# Mutating a minibinder against phenol hydroxylase

The target was phenol hydroxylase from an unclassified Paraburkholderia.

Target sequence: MDIIAVRNPAWADAEHTGIRCEVHFERFDYFLPFIAMPDDPHEHGRGIYEACLAGDFGDIADFVPGDGE

Starting minibinder: MSKEIKEIIEEIKEIAKKLGIKKGEIGMVIITPDDVFILTKDNEMHEIPKEDLKELKDKLKKVLKKYPNGIVQPVYNI

Predicted structure:
Amino acid sequence: MDIIAVRNPAWADAEHTGIRCEVHFERFDYFLPFIAMPDDPHEHGRGIYEACLAGDFGDIADFVPGDGE
Amino acid sequence: MSKEIKEIIEEIKEIAKKLGIKKGEIGMVIITPDDVFILTKDNEMHEIPKEDLKELKDKLKKVLKKYPNGIVQPVYNI
Repeated sequence: MDIIAVRNPAWADAEHTGIRCEVHFERFDYFLPFIAMPDDPHEHGRGIYEACLAGDFGDIADFVPGDGE
Repeated sequence: MSKEIKEIIEEIKEIAKKLGIKKGEIGMVIITPDDVFILTKDNEMHEIPKEDLKELKDKLKKVLKKYPNGIVQPVYNI
């Protein structure tokens, strides 16, 4: 599935195992919440994770406890 | 993952069986204000019929209250 844009990356946990972000998929007209993981079942999901780590969408914000989702 | 989202994913796995989609083939579930989709691991998108979502209506309403534009939930099967 084609990705138009990614924004607002933040660590999803204190251990930095996943990256929470918002993704604009070409199929939909708006940004959707997404958690990028290195073991995502899809290549595009793994690609979002790597691009976030590379700094393509700015610095990854610190994990915010209590918001866990 | 929220409790409601976890429950929706388990129901979607059962609905997928009725649609001929094995649960191990599900890559992610896409919840929008109007529709729910399964994207398979080989990138085939399946829109879930509205009839099959009838039992999930209340849970979907709760999710959309928290995520008004929807949410994309990867499915990690073991």

All structures and mutation effects described here were inferred from computational predictions, not measured.

## Methionine in place of Lys41, isoleucine in place of Gly70

The first variant changed two binder loop residues: Lys41, which rested against target Pro41, and Gly70, which grazed target Leu32 and Pro33. It was predicted to bind far worse and was dropped. No reliable binding arrangement emerged. Isoleucine may have been too bulky for the glycine's place, but either mutation could have been responsible.

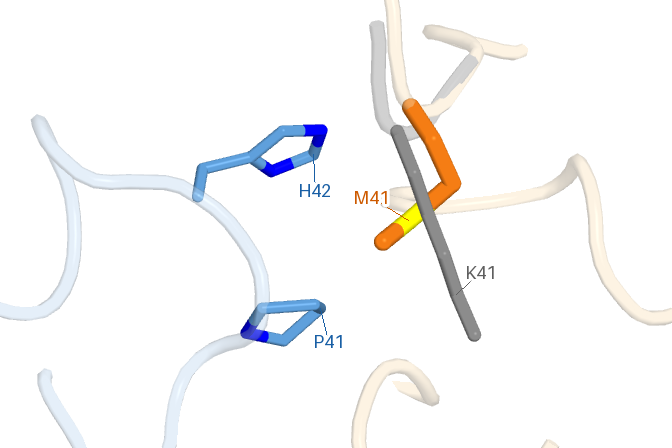
Methionine (orange) in place of Lys41 (gray), with target Pro41 and His42 (blue). The close-ups each come from a single predicted structure, whose polar contacts are dashed; some don't hold up in repeat predictions, and the text doesn't count them.

## Proline in place of Phe37, phenylalanine in place of Val72

Binder Phe37, in the second strand, touched target Phe28. Val72, in the fourth, met target Phe25, Leu32 and Phe34 and shared a backbone hydrogen bond with target Pro33. Predicted affinity decreased sharply, so the starting design stayed. The variant could not be placed with confidence, perhaps because proline lacks the amide hydrogen used in strand pairing, or because phenylalanine crowded its site.

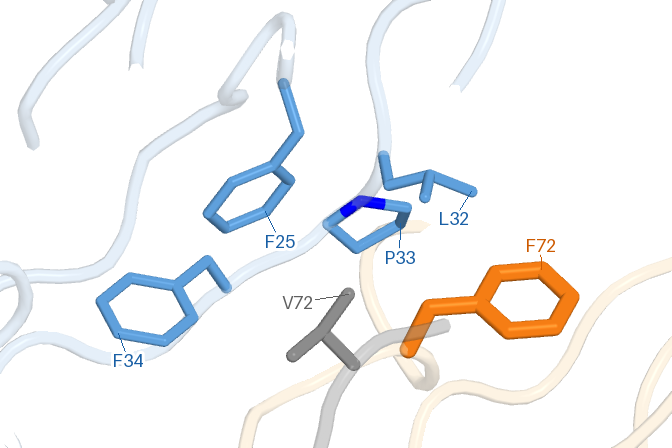
Phenylalanine in place of Val72, overlaid on the earlier pose, with target Phe25, Leu32, Pro33 and Phe34.

## Leucine in place of both Met45 and Tyr76

Met45, in the binder's third strand, contacted target Met1 and Arg27, while loop residue Tyr76 lay across target Met37, Asp39, Asp40 and Pro41. Predicted binding hardly changed, and neither mutation was kept. Leu45 only brushed its neighbors and Leu76 retained just target Met37, suggesting that the lost contacts had contributed little in this design.

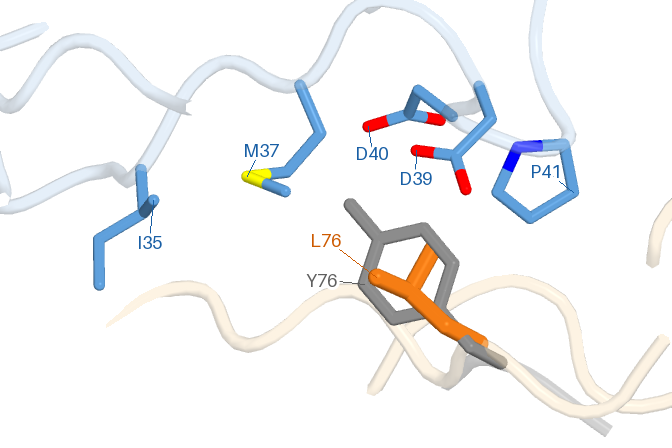
Leucine in place of Tyr76, with target Met37, Asp39, Asp40 and Pro41.

## Histidine in place of Met28

Met28, in the binder's first strand, leaned on target His42. The mutation was predicted to boost binding greatly, making this the best design so far.

His28 formed hydrogen bonds with target Asp40 and His42. Binder Tyr76 also bonded to that aspartate, and binder Pro33 reached target Tyr30, although some nonpolar contacts elsewhere disappeared. Histidine's ring can both donate and accept hydrogen bonds, which probably suited this polar patch better than methionine did.

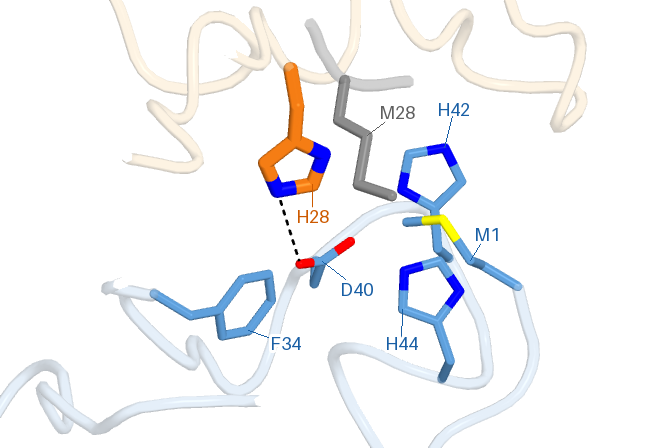
Histidine in place of Met28, with target Phe34, Asp40, His42 and His44.

## Tyrosine in place of Phe37

In the His28 design, binder Phe37 sat against target Arg27 and Phe28. Adding a hydroxyl left predicted affinity about the same, and phenylalanine stayed. Tyr37 still touched target Phe28, so the shared aromatic ring may have been what mattered. Binder Tyr76 lost its hydrogen bond to target Asp40 at no apparent cost.

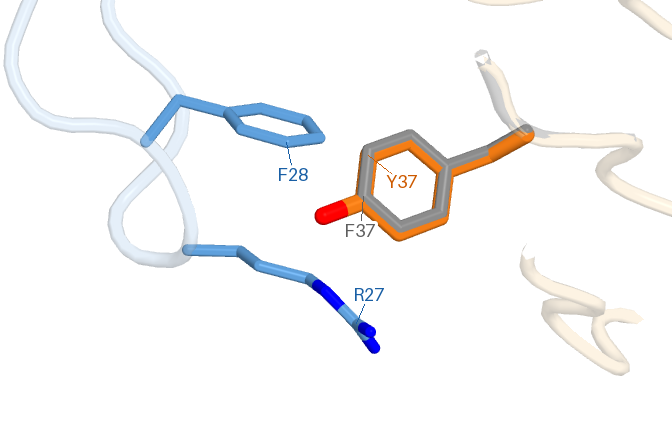
Tyrosine in place of Phe37, with target Arg27 and Phe28.

## Aspartate in place of Thr32, arginine in place of Glu47

Binder loop residue Thr32 contacted target Phe28 and Tyr30, whereas Glu47, in the third strand, had no consistent partner on the target. The pair was predicted to destabilize the complex severely and was discarded. The pose was too uncertain to interpret. Burying aspartate's charge against aromatic rings could have been costly, though arginine might also have disturbed the binder itself.

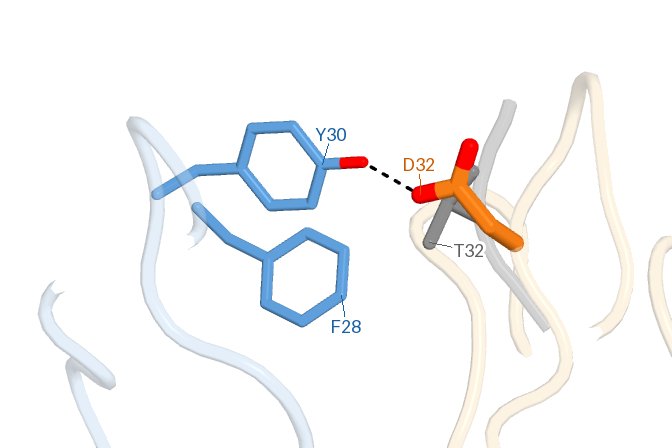
Aspartate in place of Thr32, with target Phe28 and Tyr30.

## Tryptophan in place of Tyr67

Tyr67, in a binder loop, lay against target Pro33. The variant was predicted to bind about as well as the best design so far and was not adopted. Trp67 met the same proline and nothing more, so the larger ring apparently had little to add.

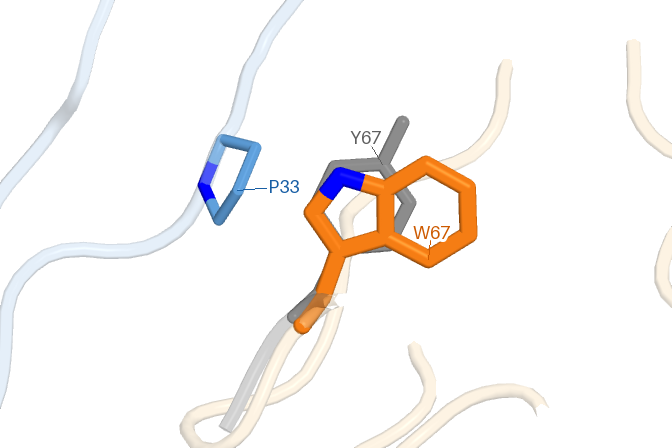
Tryptophan in place of Tyr67, with target Pro33.

## Lysine in place of Pro33, phenylalanine in place of Tyr76

Both positions were in binder loops. The binder's Pro33 touched target Tyr30, and its Tyr76 contacted target Met37, Asp40 and Pro41, hydrogen bonding to the aspartate. Predicted affinity increased, and both mutations joined His28 in the best design so far.

Lys33 still touched target Tyr30. Phe76 gave up the hydrogen bond but kept its neighbors and added target Asp39. Elsewhere, binder Asn69 bonded to the backbone of target Phe31, and binder Asn77 reached target Met37. The loops may have settled into a closer fit, but neither mutation could be credited alone.

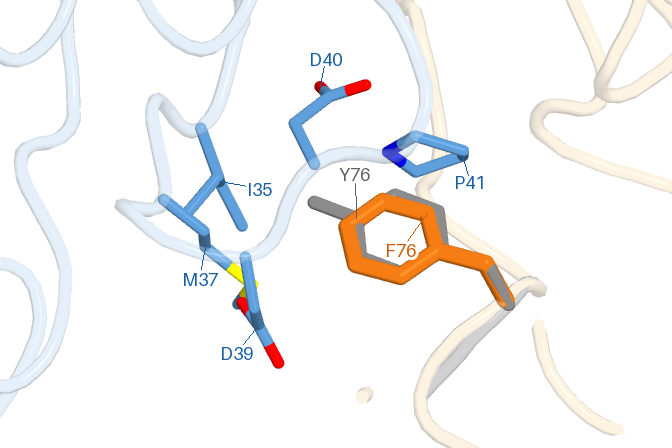
Phenylalanine in place of Tyr76, with target Met37, Asp39, Asp40 and Pro41.

## Glutamate in place of Leu39

Leu39, in the binder's second strand, rested on target His42. Glutamate was predicted to diminish binding greatly and was rejected.

Glu39 made hydrogen bonds to target His44 and the backbone of target Met1. However, target His42 lost its bonds to binder His28 and the backbone of binder Thr40. The new bonds seemed a poor trade for the old ones.

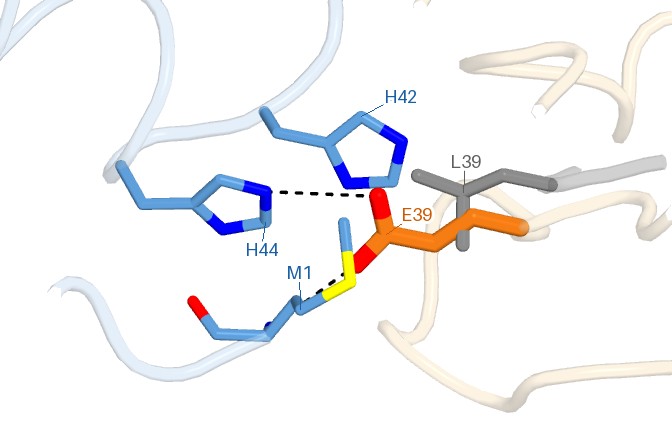
Glutamate in place of Leu39, with target Met1, His42 and His44.

## Tryptophan in place of Phe37, serine in place of Asn69

Binder Phe37 contacted target Phe28, while loop residue Asn69 touched target Tyr30 and bonded to the backbone of target Phe31. This variant was predicted to bind much worse and was set aside.

Trp37 met target Arg27 and Phe28, and Ser69 kept the tyrosine contact without the hydrogen bond. Binder Met45 and Asn77 lost contacts too. The bulkier ring may have shifted the interface, but its effect could not be separated from serine's.

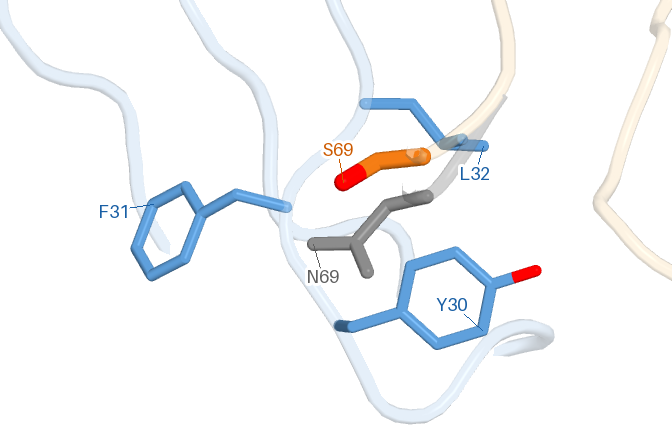
Serine in place of Asn69, with target Tyr30, Phe31 and Leu32.

## Histidine in place of Leu39, lysine in place of Pro74

Binder Leu39 touched target His42, and Pro74, in the fourth strand, touched target Ile35. A large decrease in predicted affinity ruled the pair out.

Lys74 gained a salt bridge with target Asp40 and a hydrogen bond to the backbone of target Ile35, while His39 met target Met1 and His42. Yet binder His28 and Thr40 again lost their bonds to target His42, which may have outweighed those gains.

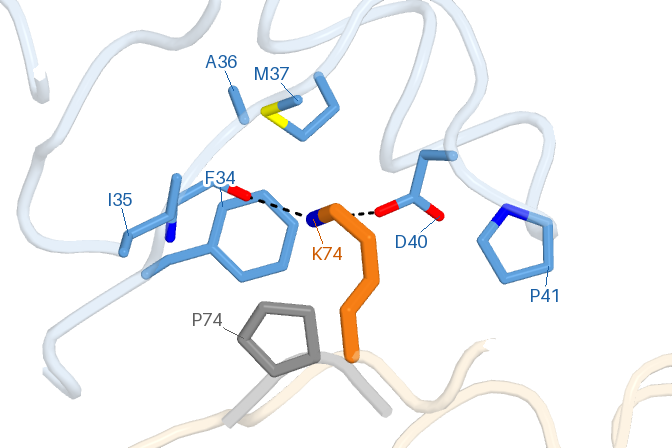
Lysine in place of Pro74, with target Ile35, Met37, Asp40 and Pro41.

## Isoleucine in place of Gly70, lysine in place of Phe76

In the binder's loops, Gly70 skimmed target Leu32 and Pro33, and Phe76 covered target Met37, Asp39, Asp40 and Pro41. The mutations were predicted to destabilize the complex greatly and were not kept. No dependable pose was found, as in the earlier variant containing Ile70. That cast suspicion on isoleucine, although losing the aromatic ring could also have mattered.

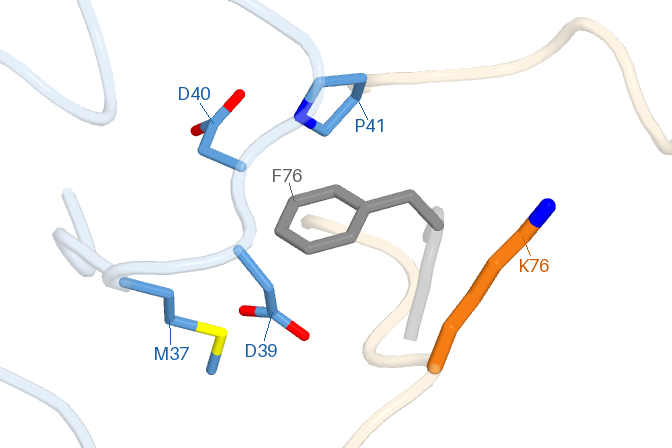
Lysine in place of Phe76, overlaid on the earlier pose, with target Met37, Asp39, Asp40 and Pro41.

## Lysine in place of Leu39

This mutation put a positive charge where binder Leu39 met target His42. The variant was predicted to bind worse, so leucine remained.

Lys39 touched target Met1 and His42 and hydrogen bonded to target His44, but binder His28 lost its bond to target His42. Glutamate had done the same, suggesting that a polar side chain of either charge disturbed this neighboring interaction.

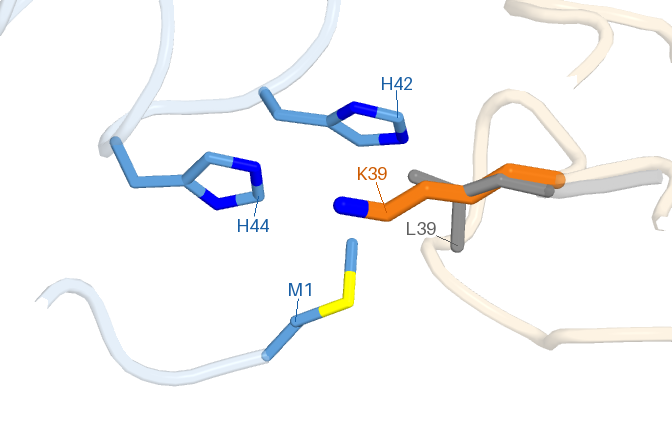
Lysine in place of Leu39, with target Met1, His42 and His44.

## Proline in place of Lys41, phenylalanine in place of Val72

Binder Lys41 lay against target Pro41, while Val72 contacted target Leu32 and Phe34 and paired with the backbone of target Pro33. Predicted affinity decreased steeply, leaving the best design so far unchanged.

Phe72 kept valine's interactions and added target Met1, Phe25 and Phe28, while the new proline made only glancing contact. Binder His28 and Thr40 lost their bonds to target His42. Either the larger ring or the stiffer loop could have pulled them out of alignment.

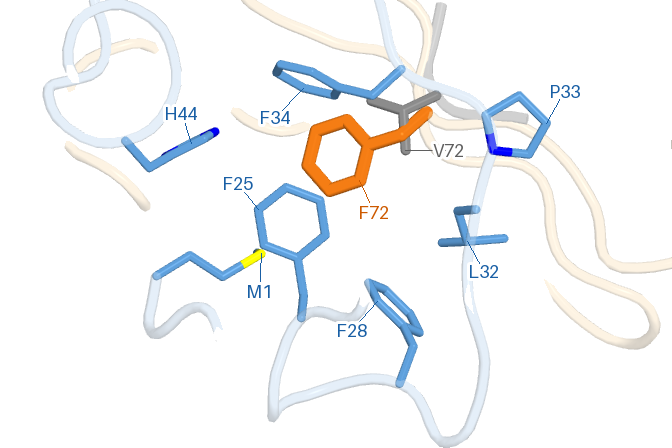
Phenylalanine in place of Val72, with target Met1, Phe25, Phe28, Leu32, Pro33 and Phe34.

## Valine in place of Ile71

Ile71, in the binder's fourth strand, contacted target Pro33 and Glu69. Shortening it had little effect on predicted binding, and isoleucine was retained. Val71 only grazed target Leu32 and Pro33, and binder Asn69 lost its bond to target Phe31. Neither that bond nor isoleucine's extra reach appeared essential.

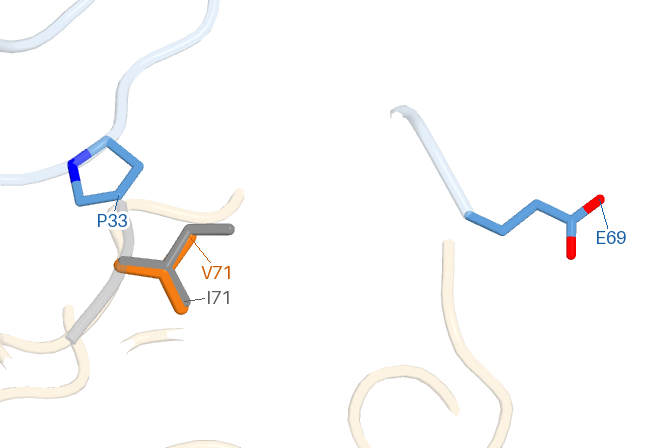
Valine in place of Ile71, with target Pro33 and Glu69.

## Proline in place of Ile71, leucine in place of Phe76

Binder Ile71 touched target Pro33 and Glu69, and Phe76 spanned target Met37, Asp39, Asp40 and Pro41. Together, the mutations were predicted to diminish binding sharply, and both were dropped.

Each new residue made only faint contact, and binder Met45, Pro74 and Asn77 lost contacts as well. Because Val71 and Leu76 had been tolerated in other variants, proline distorting the strand was a plausible but unproven cause.

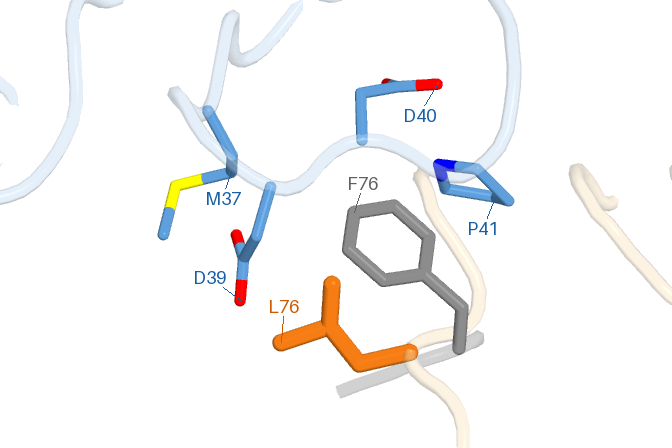
Leucine in place of Phe76, with target Met37, Asp39, Asp40 and Pro41.

## Lysine in place of Phe37

The ring of binder Phe37 lay against target Phe28. With lysine there, the design was predicted to bind far worse, so phenylalanine stayed. Lys37 found no lasting partner, and binder Lys33 and Met45 lost contacts. A flexible, charged chain was probably a poor substitute for aromatic packing, especially near the positive charge of target Arg27.

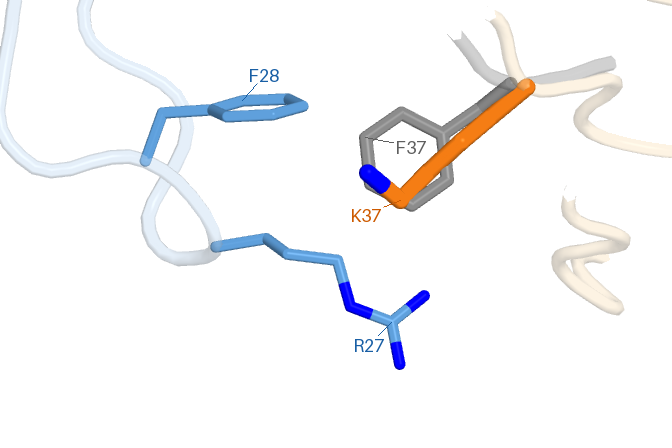
Lysine in place of Phe37, with target Arg27 and Phe28.

## The best design overall

The best design carried histidine in place of Met28, lysine in place of Pro33 and phenylalanine in place of Tyr76. It was predicted to bind far better than the starting design, with a confidently modelled interface.

Final sequence: MSKEIKEIIEEIKEIAKKLGIKKGEIGHVIITKDDVFILTKDNEMHEIPKEDLKELKDKLKKVLKKYPNGIVQPVFNI

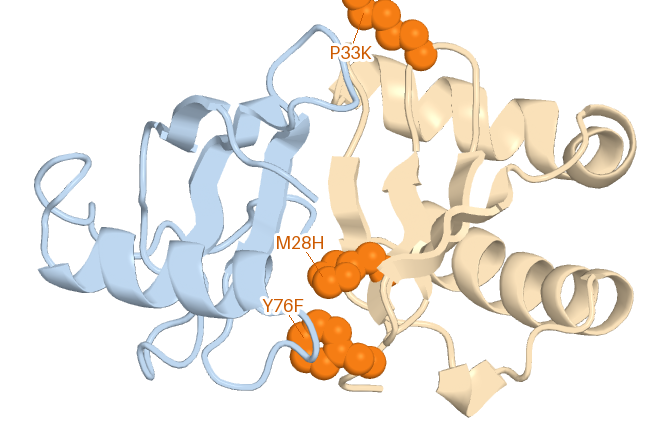
The final complex, with the target in pale blue, the binder in pale orange and the mutated side chains as orange spheres.

## What this target wants from a binder

Above all, the predictions favored histidine at binder position 28, hydrogen bonding to target Asp40 and His42. That target histidine also bonded to the backbone of binder Thr40 and touched the nonpolar binder Leu39. Variants with glutamate, lysine or histidine at position 39 all had lower predicted affinity, though histidine was tested only alongside another mutation.

Against target Phe28, the predictions favored phenylalanine or tyrosine at binder position 37 and strongly disfavored lysine. Binder Ile30 and Thr32 added uncharged contacts there. Binder Val72 supplied compact hydrophobic packing against target Leu32 and Phe34, plus backbone pairing with target Pro33. Phe76 and Lys33 were favored as a pair, while binder positions 67 and 71 tolerated conservative swaps.

Paired mutations gave less certain grounds for avoiding proline at binder positions 37, 41 and 71, extra bulk at 37, 70 and 72, and charge at 32, 74 and 76. Added contacts, even a salt bridge, did not rescue predicted binding in any variant that lost the bond between binder His28 and target His42.